# Recognizing an acidic and aromatic surface with a nanobody

A surface that mixes carboxylates with aromatic rings poses a double problem. A binder must cover the rings closely while compensating nearby charged groups for the water they lose. The target here, a DUF3024 domain-containing protein, presents such a surface across its strands, its loops and a neighbouring helix.

Target sequence: MKDDEIIMRIETFDAANGGGVGWYEDKGAYHLYLLETEAPIARLKPVGTRDDVRLGYWSHRRQWEDIDDMGGCVLPLDQALDHIAENSIFWTWT

Starting nanobody (VHH): EVQLVESGGGLVQPGGSLRLSCAASGFTFSSYVMSWVRQAPGKGLEWIGRIYPKNNISYNPSLQSLVTISRDNSKNTLYLQMNSLRAEDTATYYCARDSGYPGGYSDYWGQGTTVTVSS

All structures and outcomes here are computed predictions, not measurements, and real binding may differ. Residues are numbered sequentially along each chain, not by an antibody scheme. Each variant is compared with the parent sequence, the best design up to that point, and a replacement is carried forward only where stated.

## CDR1 and the target's helix and strands

V33W, in binder CDR1, scores far below the parent sequence. The valine rests against target Y24, whereas the tryptophan variant has no reliable binding geometry. The indole is probably too large for the space beside the tyrosine.

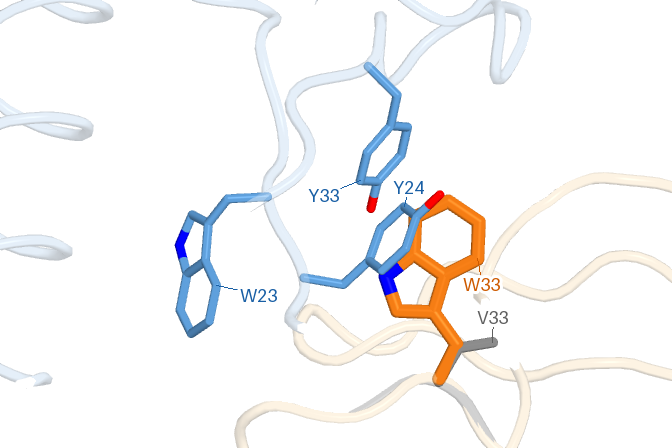
V33W laid onto the parent's pose near target W23, Y24 and Y33, with the old side chain gray, the new one orange and target residues blue. Here and below, any dashes link polar atoms that lie close in one sampled model; the discussion ignores those that don't recur across predictions.

With S31R, also in CDR1, predicted affinity rises, and this variant becomes the parent. The serine touches target W23 and E25 and shares a backbone-to-backbone hydrogen bond with E25. Arginine keeps that bond, lies against target D3, I7 and W23, and forms salt bridges with D3, D4 and E25. Its shape seems well suited to the site, with a hydrocarbon stem for the nonpolar groups and a positive tip for the acids.

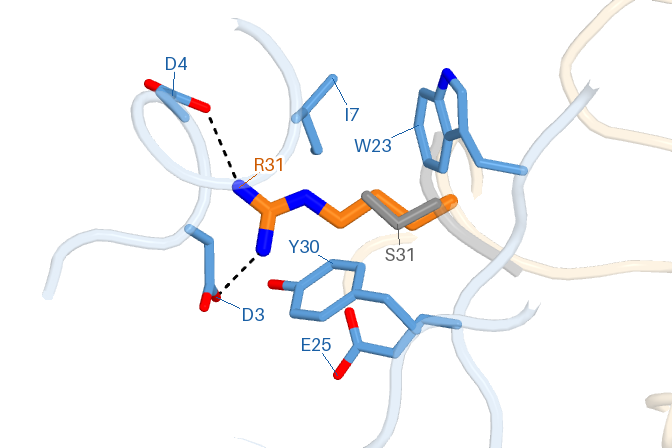
S31R with target D3, D4, I7, W23, E25 and Y30.

## CDR2 around target Y33

K54N leaves predicted affinity about level and is not kept. A salt bridge to target E11 gives way to a hydrogen bond with target Y33, while binder N56 shifts its hydrogen bond from Y33 to the backbone of target L35. Binder Y101 also gains a backbone hydrogen bond to target Y24. The gains and losses appear to cancel.

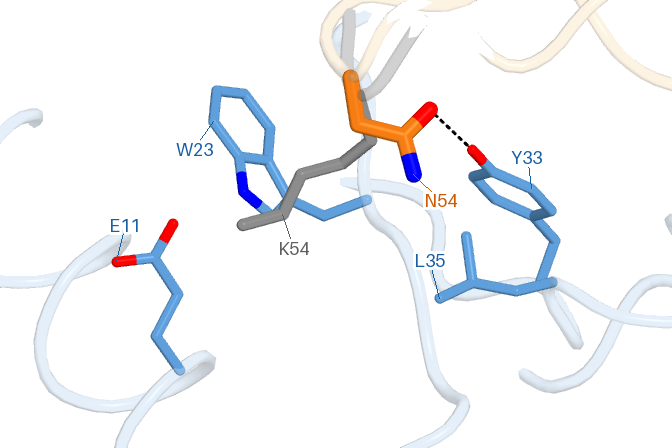
K54N with target E11, W23, Y33 and L35.

The Y52H variant scores below the parent. Both rings contact target Y24, Y33 and E38. Histidine even adds a hydrogen bond to E38, and binder R50 gains a salt bridge to the same glutamate. These contacts do not explain the decline, though the smaller, more polar ring may cover the target's tyrosines less well.

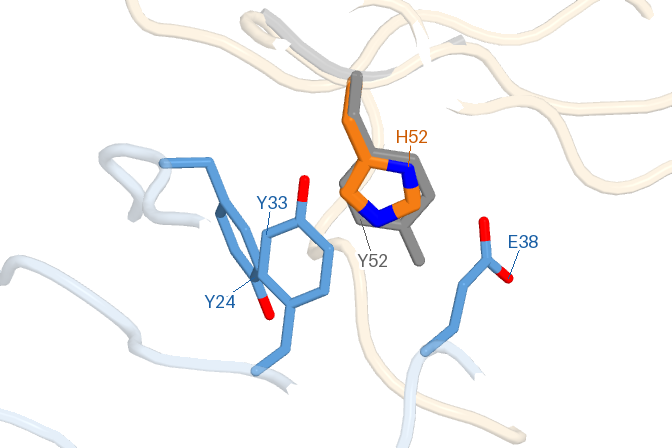
Y52H with target Y24, Y33 and E38.

## CDR3 between target Y24 and W58

Predicted affinity falls with P102I. The proline sits against target P40 and W58, but isoleucine only grazes W58. Binder G100 also loses its backbone hydrogen bond to target Y24, and binder Y101 loses contact with target H31 and W64. Proline restricts its own backbone, so it may help hold these neighbours in position.

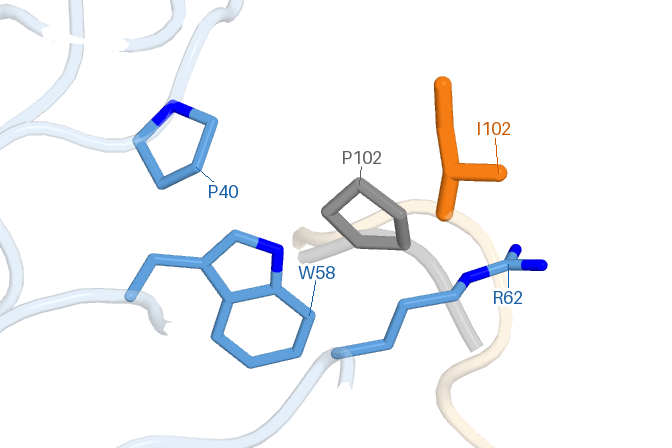
P102I with target P40, W58 and R62.

S99D scores about the same as the parent, which stays in place. Either residue makes a backbone hydrogen bond to target Y24, which may be why the side chain matters little. Elsewhere contacts are traded: binder N56 and G100 lose hydrogen bonds, while binder R50 pairs with target E38 and binder Y101 bonds to target H31.

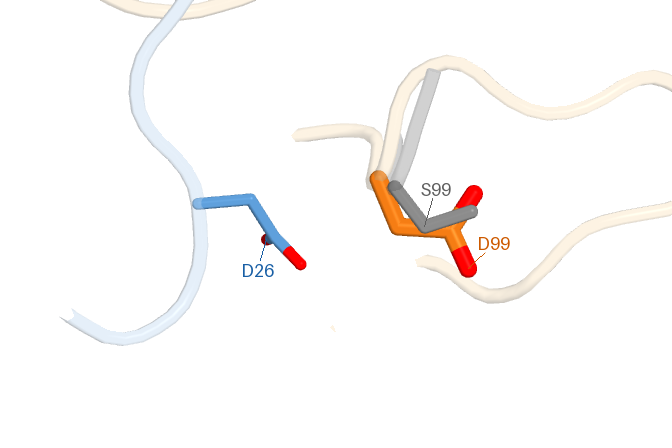
S99D with target D26.

G103P brings a large rise in predicted affinity and is carried forward. Neither residue makes lasting contact with the target. Binder R50 gains a salt bridge to target E38, and binder P53 and N56 settle against target W23 and L35, respectively. Hydrogen bonds from binder N56 to target E38, and from binder S99 and G100 to target Y24, are lost. Much of this exchange also occurs with S99D, so a likelier cause is that proline stiffens the loop in a shape suited to binding.

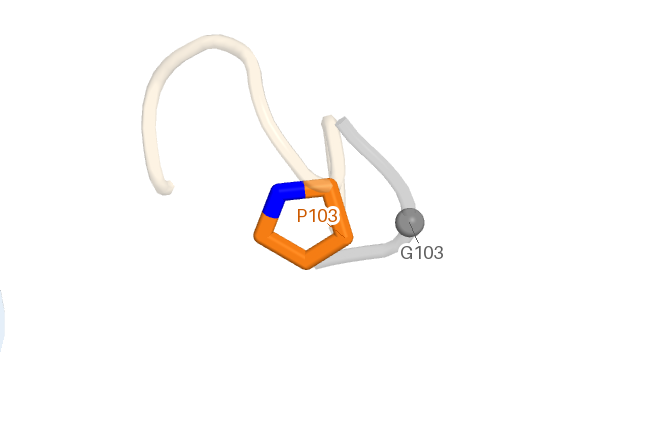
G103P, with no target residue close enough to be drawn.

Next door, P102L scores below this new parent. Leucine preserves the contacts with target P40 and W58 and adds a backbone hydrogen bond to target Y24, so the contacts alone give no reason for the loss. Since isoleucine also falls short, proline probably contributes a backbone constraint that hydrophobic bulk cannot replace.

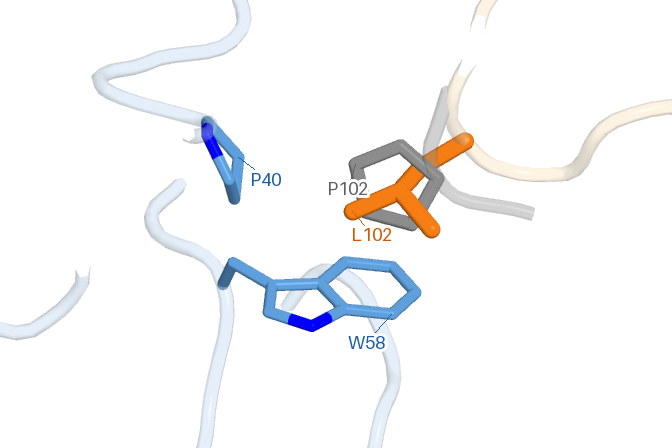
P102L with target P40 and W58.

## CDR2 against the aromatic strands

With P53L, predicted affinity falls steeply. The proline lies against target W23 and Y24, and the leucine variant cannot be placed on the target with confidence. Proline's compact ring often fits well against aromatic faces, whereas leucine may crowd them or alter the turn of CDR2.

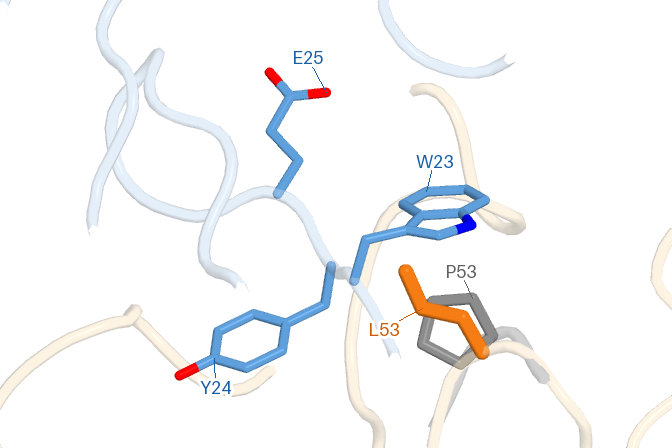
P53L laid onto the parent's pose, with target W23, Y24 and E25.

Y52A scores far below the parent. The tyrosine now hydrogen-bonds to target E38 as well as touching Y24, Y33 and E38, and no dependable complex is predicted with alanine. A methyl group presumably leaves a gap where the ring spans the target's aromatic and acidic groups.

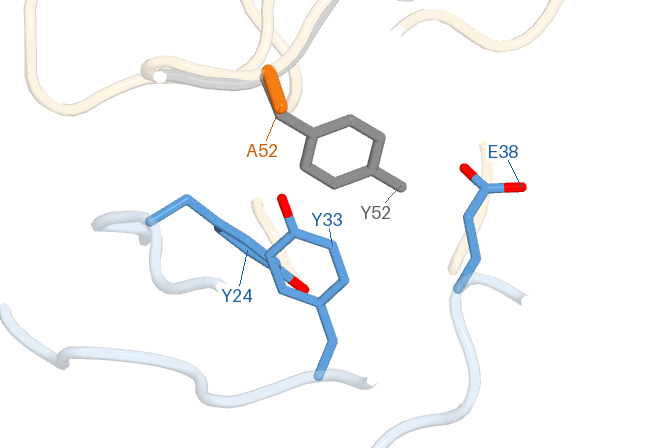
Y52A laid onto the parent's pose, with target Y24, Y33 and E38.

The replacement N56W causes a large fall in predicted affinity. Asparagine hydrogen-bonds to target Y33 and leans on target L35, but with tryptophan the nanobody's placement becomes uncertain. The bulky ring probably cannot fit where a small amide approaches the target so closely.

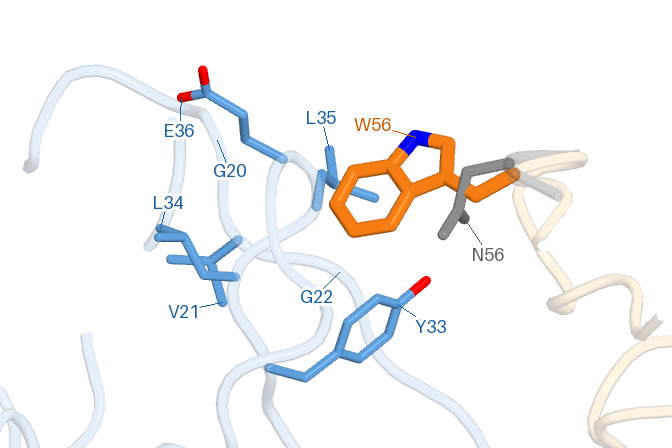
N56W laid onto the parent's pose, with target residues including V21, G22, Y33 and L35.

## Side chains facing the target's carboxylates

D107R, in CDR3, scores far below the parent. The aspartate lies close to target D26, an apparent repulsion that a positive charge might be expected to relieve, yet the variant yields no trustworthy complex. Arginine's length or the nearby target K27 could be responsible, but the contacts do not settle the matter.

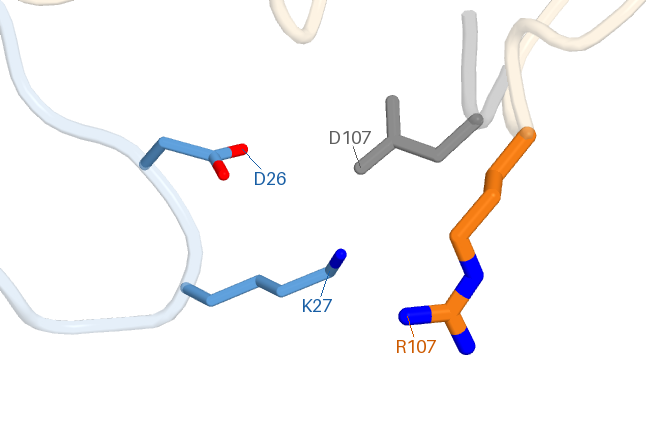
D107R laid onto the parent's pose, with target D26 and K27.

Predicted affinity drops sharply with R50N in CDR2. The arginine forms a salt bridge with target E38, and the asparagine variant has no well-defined binding mode. A short, neutral amide probably supplies neither the reach nor the charge that this glutamate favors.

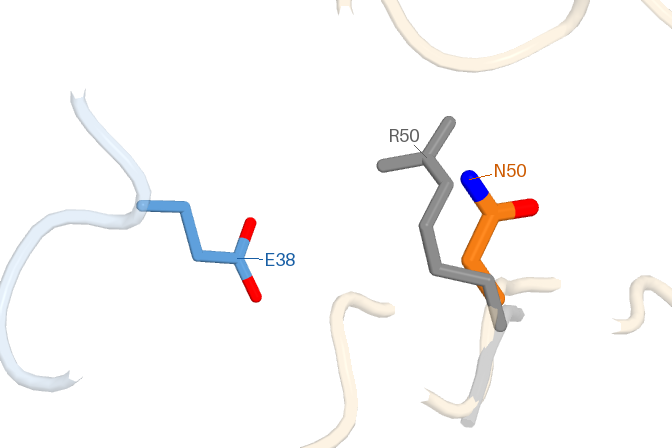
R50N with target E38.

In the same loop, Y52T scores far below the parent. The ring that contacts target Y24, Y33 and E38 is removed, and no convincing complex remains. Threonine offers a hydroxyl, but on a much shorter side chain. Together with the alanine and histidine variants, this suggests that the position needs a large aromatic ring.

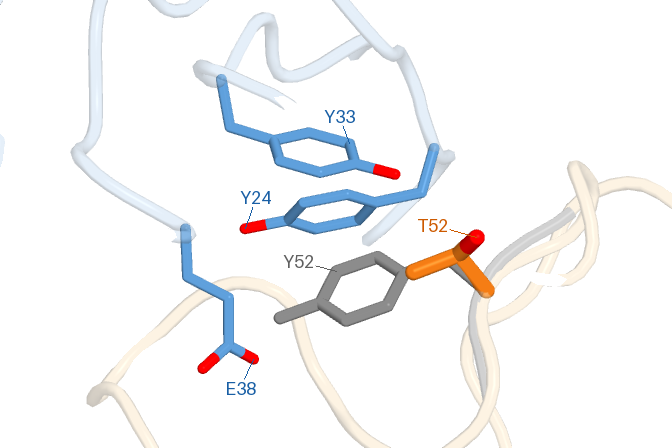
Y52T laid onto the parent's pose, with target Y24, Y33 and E38.

R31S restores the starting residue in CDR1, and predicted affinity falls a long way. Serine retains the contact with target W23 and the backbone bond to E25. It loses the salt bridges to target D3 and E25, the contact with I7 and a hydrogen bond to Y30. The arginine side chain thus appears to matter both with and without binder P103.

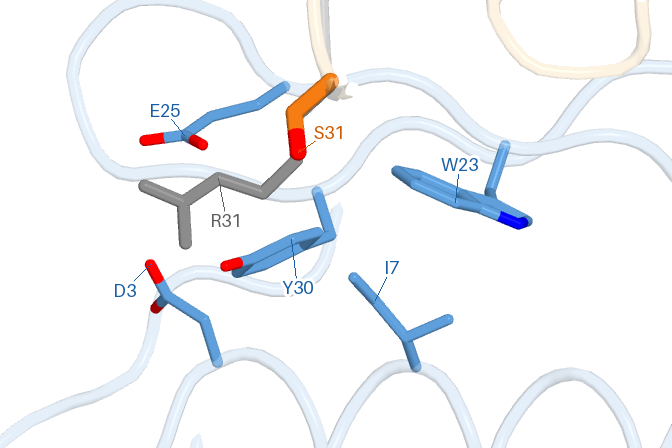
R31S with target D3, I7, W23, E25 and Y30.

## The CDR3 loop around binder Y101

The S106F variant scores above the parent and takes its place. Neither side chain holds a steady contact with the target, so the effect is probably indirect, perhaps through packing within the nanobody. Binder Y101 gains a backbone hydrogen bond to target Y24 and takes over from binder P102 against target P40. Binder K54 meets target W23, while binder N56 ceases to pack against target Y33.

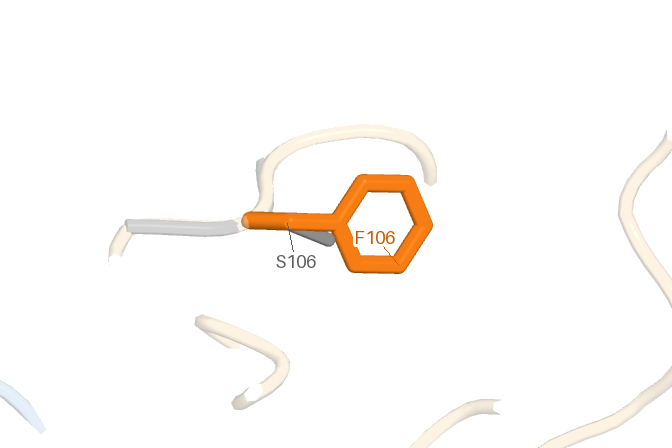
S106F, with no target residue close enough to be drawn.

G100T lowers predicted affinity. Glycine only brushes target Y24, whereas threonine presses against it. Binder Y101 loses its backbone hydrogen bond to Y24, although it gains bonds to target E38 and W64, and binder S99 regains one to Y24. The added contacts do not account for the loss, but a branched side chain may strain a loop shape that glycine adopts easily.

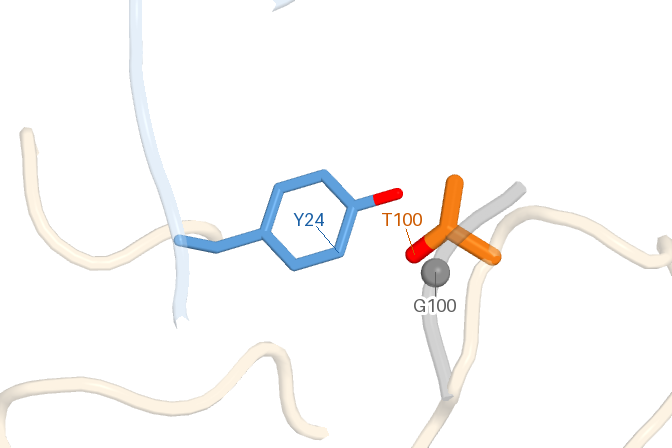
G100T with target Y24.

## The interface as a whole

The best design of the series carries S31R, G103P and S106F. It scores far above the starting nanobody, and its interface is predicted with confidence.

Its sequence: EVQLVESGGGLVQPGGSLRLSCAASGFTFSRYVMSWVRQAPGKGLEWIGRIYPKNNISYNPSLQSLVTISRDNSKNTLYLQMNSLRAEDTATYYCARDSGYPPGYFDYWGQGTTVTVSS

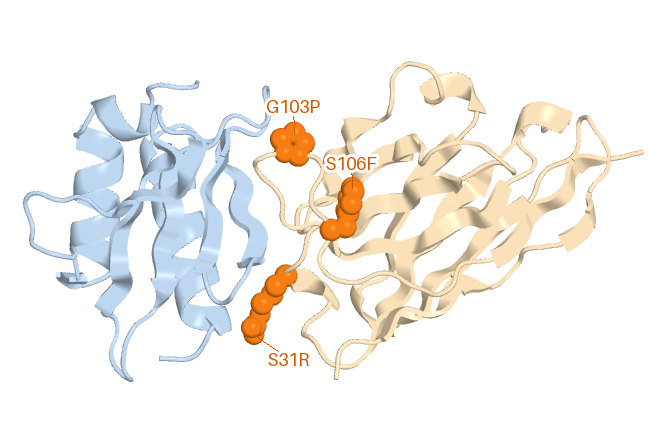
The whole final complex, with the target pale blue, the binder pale orange and the side chains that differ from the start as orange spheres.

The predictions favor a binder that covers target W23, Y24 and Y33 closely and places long, positive side chains at the flanking acids. Binder R31 serves target D3 and E25, and binder R50 serves target E38. Between them, the nanobody does best with a large aromatic ring at 52, compact valine and proline at 33 and 53, and a small polar amide at 56. Binder positions 54 and 99 tolerate the polar replacements tried.

In CDR3, binder Y101 and P102 cover target W58. The predictions also favor glycine at binder position 100, proline at 103 and phenylalanine at 106, probably for their effect on loop shape. They disfavor extra bulk at 33, 53, 56 or 100, smaller side chains at 31, 50 or 52, aliphatic substitutes for proline at 102, and arginine in place of aspartate at 107.